# Designing a minibinder against Hexamita inflata calmodulin

Our target was calmodulin from Hexamita inflata: MEFAEQMFRKFDKLGKNALTNQQALECLSALGSKFSEAEIQMLINTFDDNSNGILDFTEFKRLVHVMQEARVMNVESIMFYAADDDQNGYVDMDEFMAIMHKLKVPMPDDKLKQFAKKLGGEKVEITYDRFAAIVKTVKDLQKK

We started from this binder: SLQEFLDVIFFAILIVETVLEEDEEDSELKKEIKKILRKLKKVFNRLEGANFGDDDEEEIEELKEELKELIAKLQKLVKELKDEKEEN

Every structure here, and every verdict on whether binding rose, fell or held, was computed rather than measured.

## The first helix and its neighbours

We began with F10E/I15Y/T18E/K39N. Binder F10 lay against target F115 and K118, I15 against P106 and M107, and T18 against P108, while K39 had no lasting contact. (Any number above 88 belongs to the target.) The variant came out ahead in the prediction and became the working design. In a shifted pose, E10 and E18 formed salt bridges with K118 and K111, respectively. Y15 reached V105 and L141 and hydrogen-bonded to Q142. Acids facing lysines plausibly helped, though no mutation was isolated.

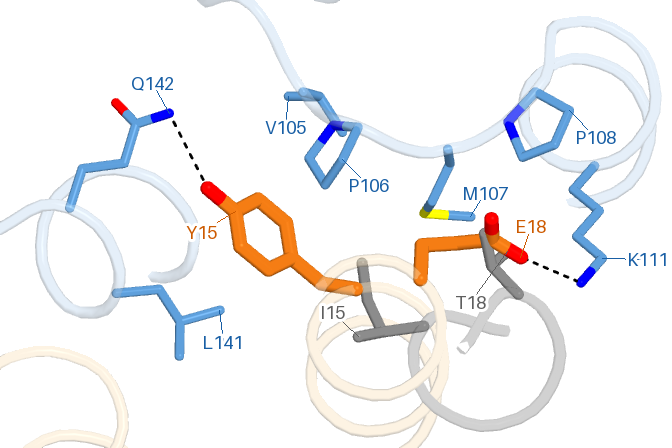
I15Y and T18E near target P106, K111 and Q142, with old side chains gray, new ones orange and target residues blue. Each close-up shows one of several predicted models, with close polar atoms joined by dashes; the discussion ignores those that don't recur across predictions.

Next came D7F/E18Q/K82I. D7 had met K118 and L119, E18 had paired with K111, and K82 had grazed L141 and Q142. Predicted affinity was about the same, so the working design stood. F7 spread across F115, K118, L119 and R130, while Q18 still covered the loop from P106 to P108. Added packing may have offset the lost salt bridges.

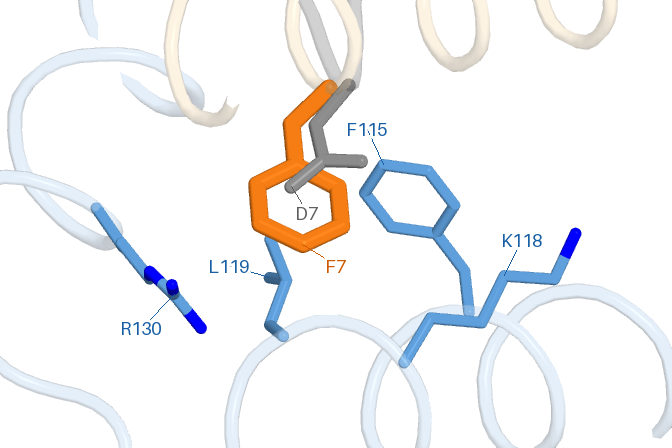
D7F beside target F115, K118, L119 and R130.

K35R/V43L changed two second-helix residues with no lasting hold on the target. It was predicted to be helpful and was carried forward. Neither new side chain engaged the target either, so direct contacts did not explain the gain.

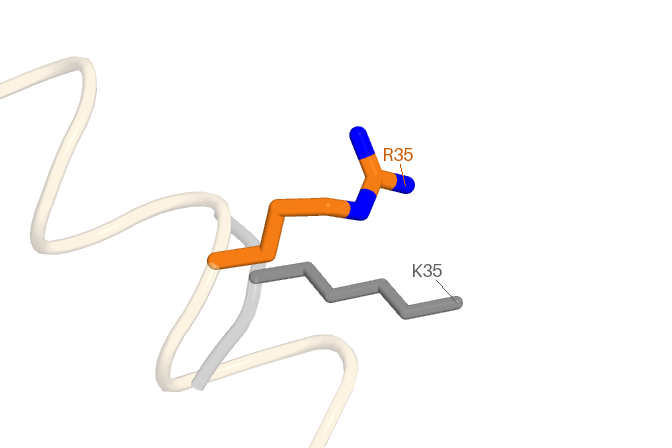
K35R, with no target residue near enough to draw.

In F11S/L14Q/E22I/Q75L, the outgoing F11 had nestled among M100, M107, F115, I134, T137 and V138. L14 had touched M107, while E22 and Q75 only brushed the target. Predicted affinity was far lower, and the variant was dropped. No reliable pose emerged, perhaps because polar side chains could not fill that greasy pocket.

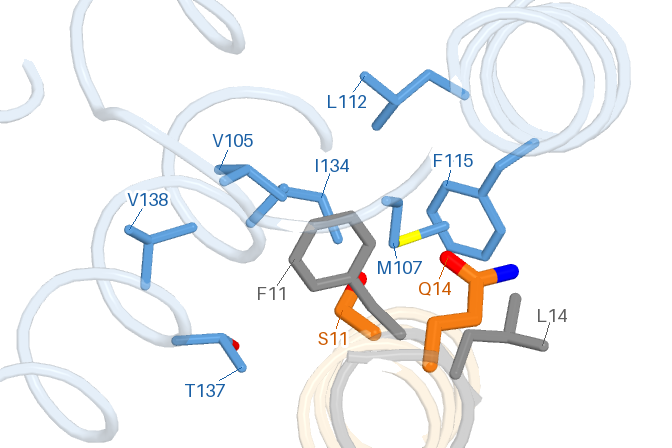
F11S and L14Q laid onto the earlier pose, near target M107, F115 and I134.

Q3A/L14I/E18N/K82R altered residues touching R130, M107, K111 and the L141 backbone, respectively. It was predicted to be harmless but was not adopted. A3 left R130, I14 kept M107, N18 retained only P106, and R82 added a hydrogen bond to the K143 backbone. The K111 salt bridge again seemed dispensable, at least in this company.

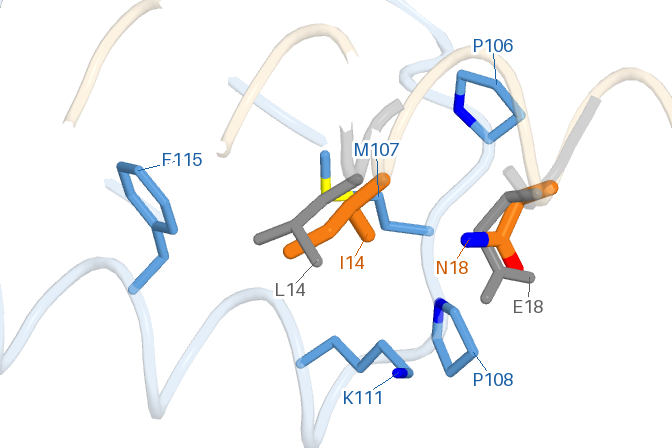
E18N and L14I near target P106, M107 and K111.

Then came E4P/V8A/E21K. E4 had sat against the like-charged D129, V8 against A133 and T137, and E21 had no steady partner. The variant was expected to be a stronger binder and became the working design. P4 still touched D129, A8 made only light contact, and binder F11 gained V105 and L112 while leaving M100 and T137. Relief of repulsion at D129 may have contributed, although K21 now sat near another positive charge, K111.

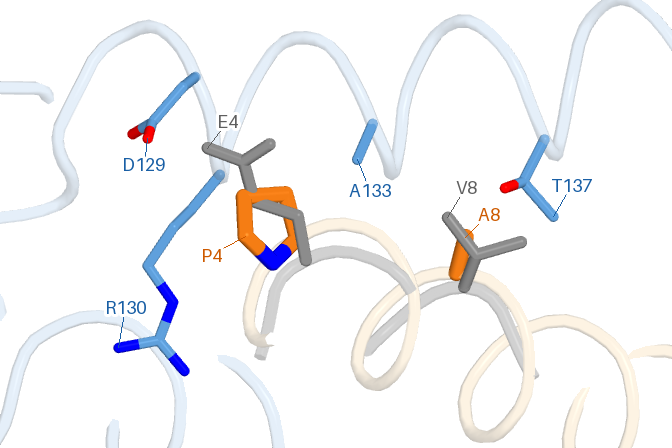
E4P and V8A beside target D129, A133 and T137.

## The target's loop and hydrophobic pocket

P4G/E18L/V78I replaced the proline on D129, the glutamate spanning the loop and K111, and a valine grazing L141. It came out far behind in the prediction. G4 scarcely reached the target, L18 lost P106 and the salt bridge, and I78 added nothing. Glycine may have loosened the helix, or leucine may have suited this charged edge poorly.

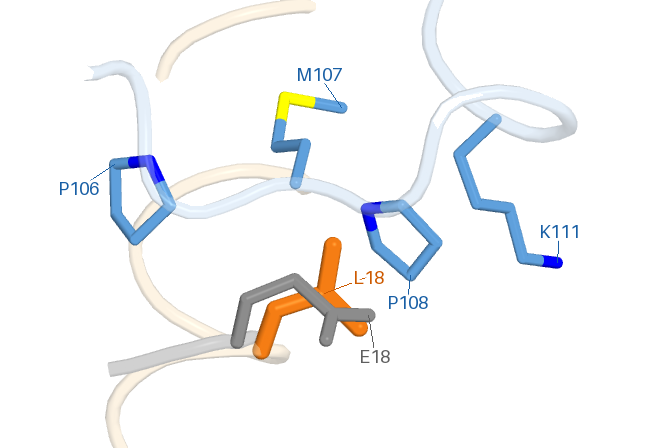
E18L against target P106, M107, P108 and K111.

With F11Y/E18R/E48A/K79R, we changed the pocket phenylalanine, the acids paired with K111 and K118, and a lysine resting on K144. This was predicted to weaken binding. R18 and R79 found backbone hydrogen bonds to P106 and K143, but both salt bridges vanished. Y11 lost V105 and L112, and binder Y15 lost its bond to Q142. Both charge and pocket fit could have suffered.

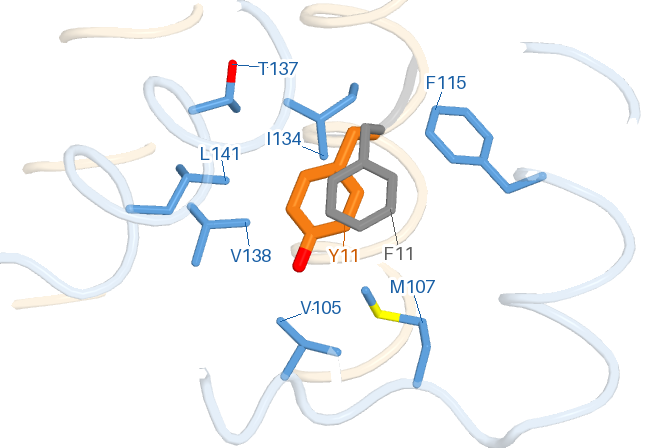
F11Y among target M107, F115, I134 and L141.

P4F/F11Y changed just the residue on D129 and the one in the pocket. The pair was predicted to be very harmful. F4 added R130, but Y11 gave up V105, L112 and I134 for T137 and L141. A hydroxyl is costly to bury and may have displaced the ring, though F4 could have shared the blame.

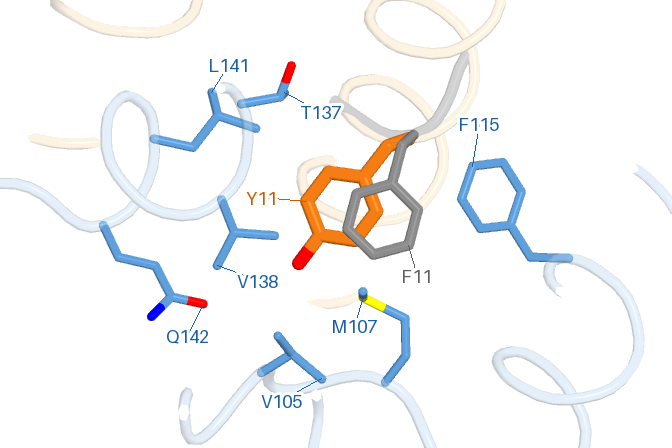
F11Y near target V105, F115, V138 and L141.

Before Y15R/V16I/K79F, Y15 had touched V105, P106 and L141 and bonded to Q142, V16 had met L141, and K79 had met K144. Predicted affinity fell steeply. R15 lost V105 and Q142, I16 lost its contact, and F79 stayed on K144. Flexible, charged arginine was probably a poor substitute for a ring on this largely nonpolar surface.

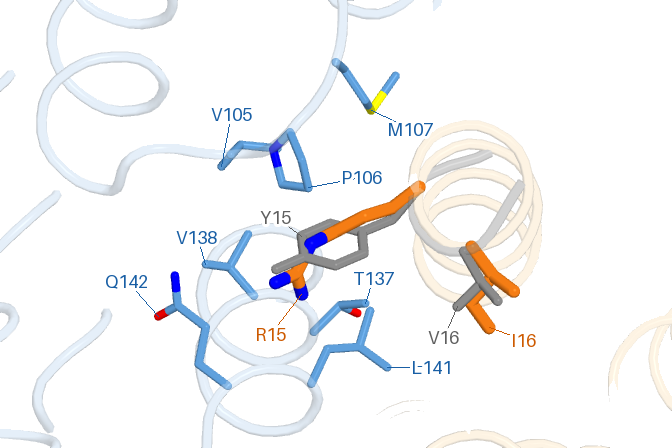
Y15R and V16I near target V105, P106, L141 and Q142.

P4N/A8Y replaced the proline on D129 and an alanine skimming A133, I134 and T137. It came out behind in the prediction. Yet N4 kept D129, and Y8 lay along K136, T137 and D140, hydrogen-bonding to the last. These richer contacts did not explain the loss.

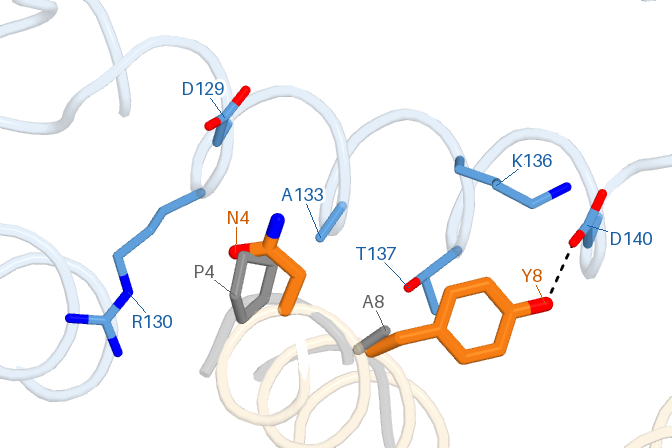
A8Y and P4N beside target D129, K136, T137 and D140.

E18S/K79R returned to the glutamate on the loop and K111, and to the lysine on K144. The variant was expected to be a weaker binder. R79 kept K144, while S18 touched only M107. Since the glutamine and asparagine variants had tolerated losing the salt bridge, serine's shorter reach may have mattered, though R79 was not ruled out.

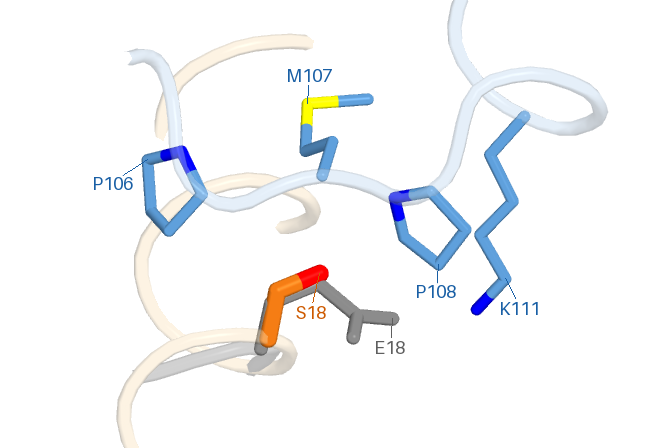
E18S near target P106, M107, P108 and K111.

F11L/E18R/Q75D changed the pocket residue, the partner of K111, and a glutamine lying on D140. It was predicted to weaken binding greatly. L11 missed V105, L112 and V138, R18 lost M107 and the salt bridge, and D75 only brushed D140 and L141. An underfilled pocket and mismatched charges were both plausible causes.

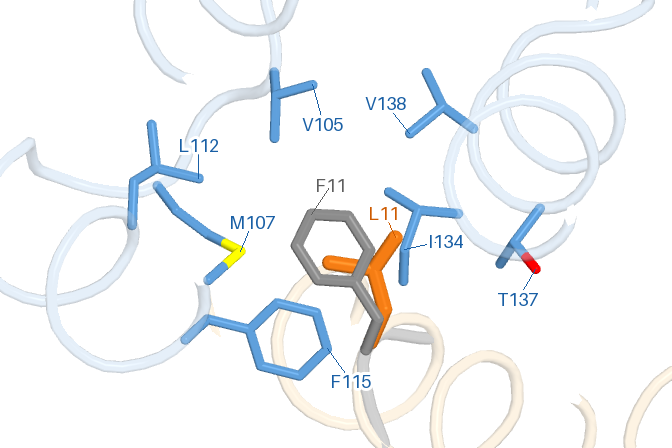
F11L among target V105, L112, F115 and V138.

In F11W/Y15M/K79Y, the outgoing residues had occupied the pocket, bonded to Q142 and rested on K144, respectively. Predicted affinity was lower. W11 kept all the phenylalanine's partners and added F96, M100 and T137. M15 lost V105 and the hydrogen bond, and Y79 stayed on K144. Tryptophan may have crowded the pocket, or losing Y15 may have outweighed the extra packing.

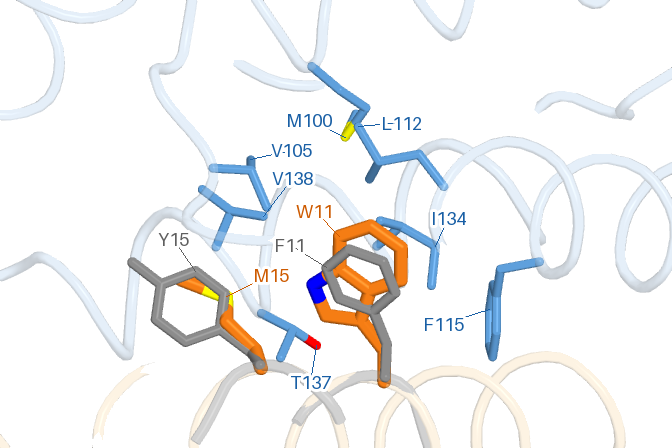
F11W and Y15M near target M100, V105, L112 and F115.

## The charged rim and the pocket beside it

The working design was still the one that had gained E4P/V8A/E21K. On it, Q3D/V78M changed a glutamine touching R130 and the valine grazing L141. The prediction came out about level, and neither mutation was kept. D3 met R130 without a salt bridge and M78 remained marginal, which probably left little to gain.

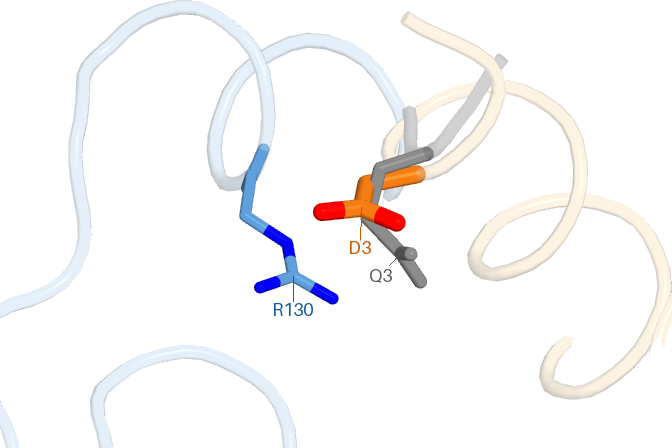
Q3D beside target R130.

E10I/F11K/E18K/K79F replaced the acids paired with K118 and K111, the pocket ring, and the lysine on K144. This was expected to be a much weaker binder, and it could not be placed reliably. Burying lysine among nonpolar residues is costly, and K18 may also have repelled K111.

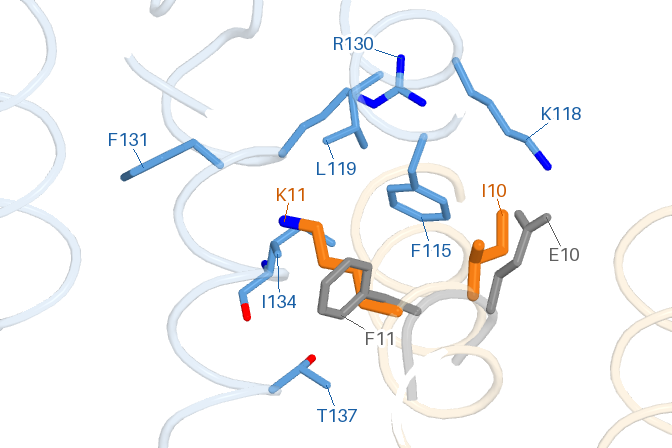
F11K and E10I laid onto the earlier pose, near target F115, K118 and I134.

Q3E/F11Y/E18K altered the residues on R130, in the pocket and across the loop. It landed far behind in the prediction. E3 gained a salt bridge to R130, but K18 held only P106. Y11 lost V105 and L112 and bonded to Q142 in place of binder Y15. The losses at pocket and loop apparently outweighed the new pairing.

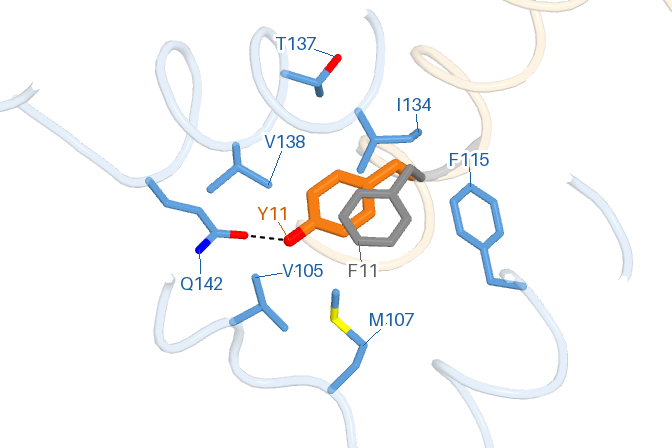
F11Y near target M107, F115, V138 and Q142.

E10D/F11Y/V16Y/K82I changed the acid on F115 and K118, the pocket ring, and two residues contacting L141. It was predicted to be harmful. D10 preserved the salt bridge and Y16 stayed on L141, but I82 lost the backbone hydrogen bond. Once more Y11 missed V105 and L112, and Y15 lost its bond to Q142, suggesting that the hydroxyl disturbed both rings.

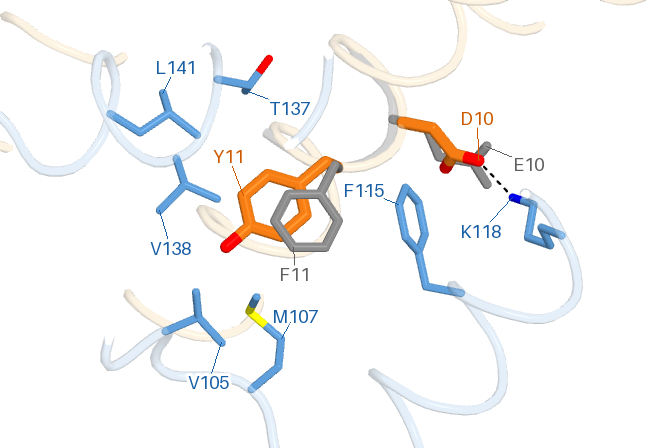
F11Y and E10D near target F115, K118 and L141.

## The whole interface

The best design carried E4P/V8A/F10E/I15Y/T18E/E21K/K35R/K39N/V43L. It had a confidently modelled interface and came out far ahead of the start in the prediction.

Its sequence was: SLQPFLDAIEFAILYVEEVLKEDEEDSELKKEIKRILRNLKKLFNRLEGANFGDDDEEEIEELKEELKELIAKLQKLVKELKDEKEEN

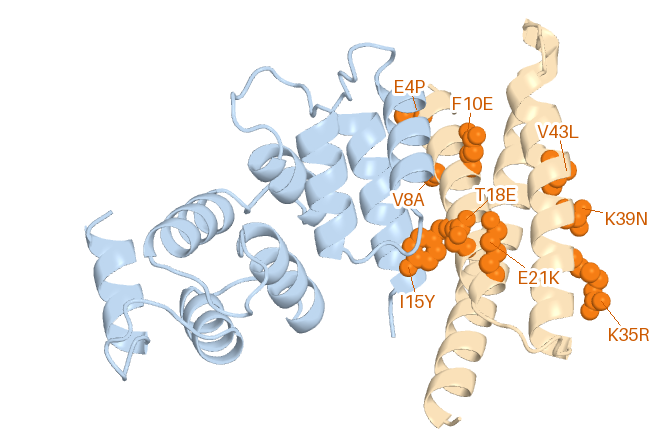
The final complex, with the target pale blue, the binder pale orange and side chains that differ from the start as orange spheres.

So what did this target want? The predictions favored a first helix with phenylalanine at binder position 11, seated among target V105, M107, L112, F115, I134 and V138. They favored an aliphatic neighbour at 14 and tyrosine at 15, covering the loop and reaching Q142. Every variant replacing F11 or Y15 fell behind, although each carried other mutations too.

Around that core, the favored design set acids against target bases: D7 at R130, E10 and E48 at K118, and E18 at K111, where amides also appeared tolerable. It had proline at 4, facing acidic D129, and a small residue at 8. The predictions argued against polar or charged groups in the pocket, against positive charge, leucine or serine at 18, and against assuming that more contacts make a better design.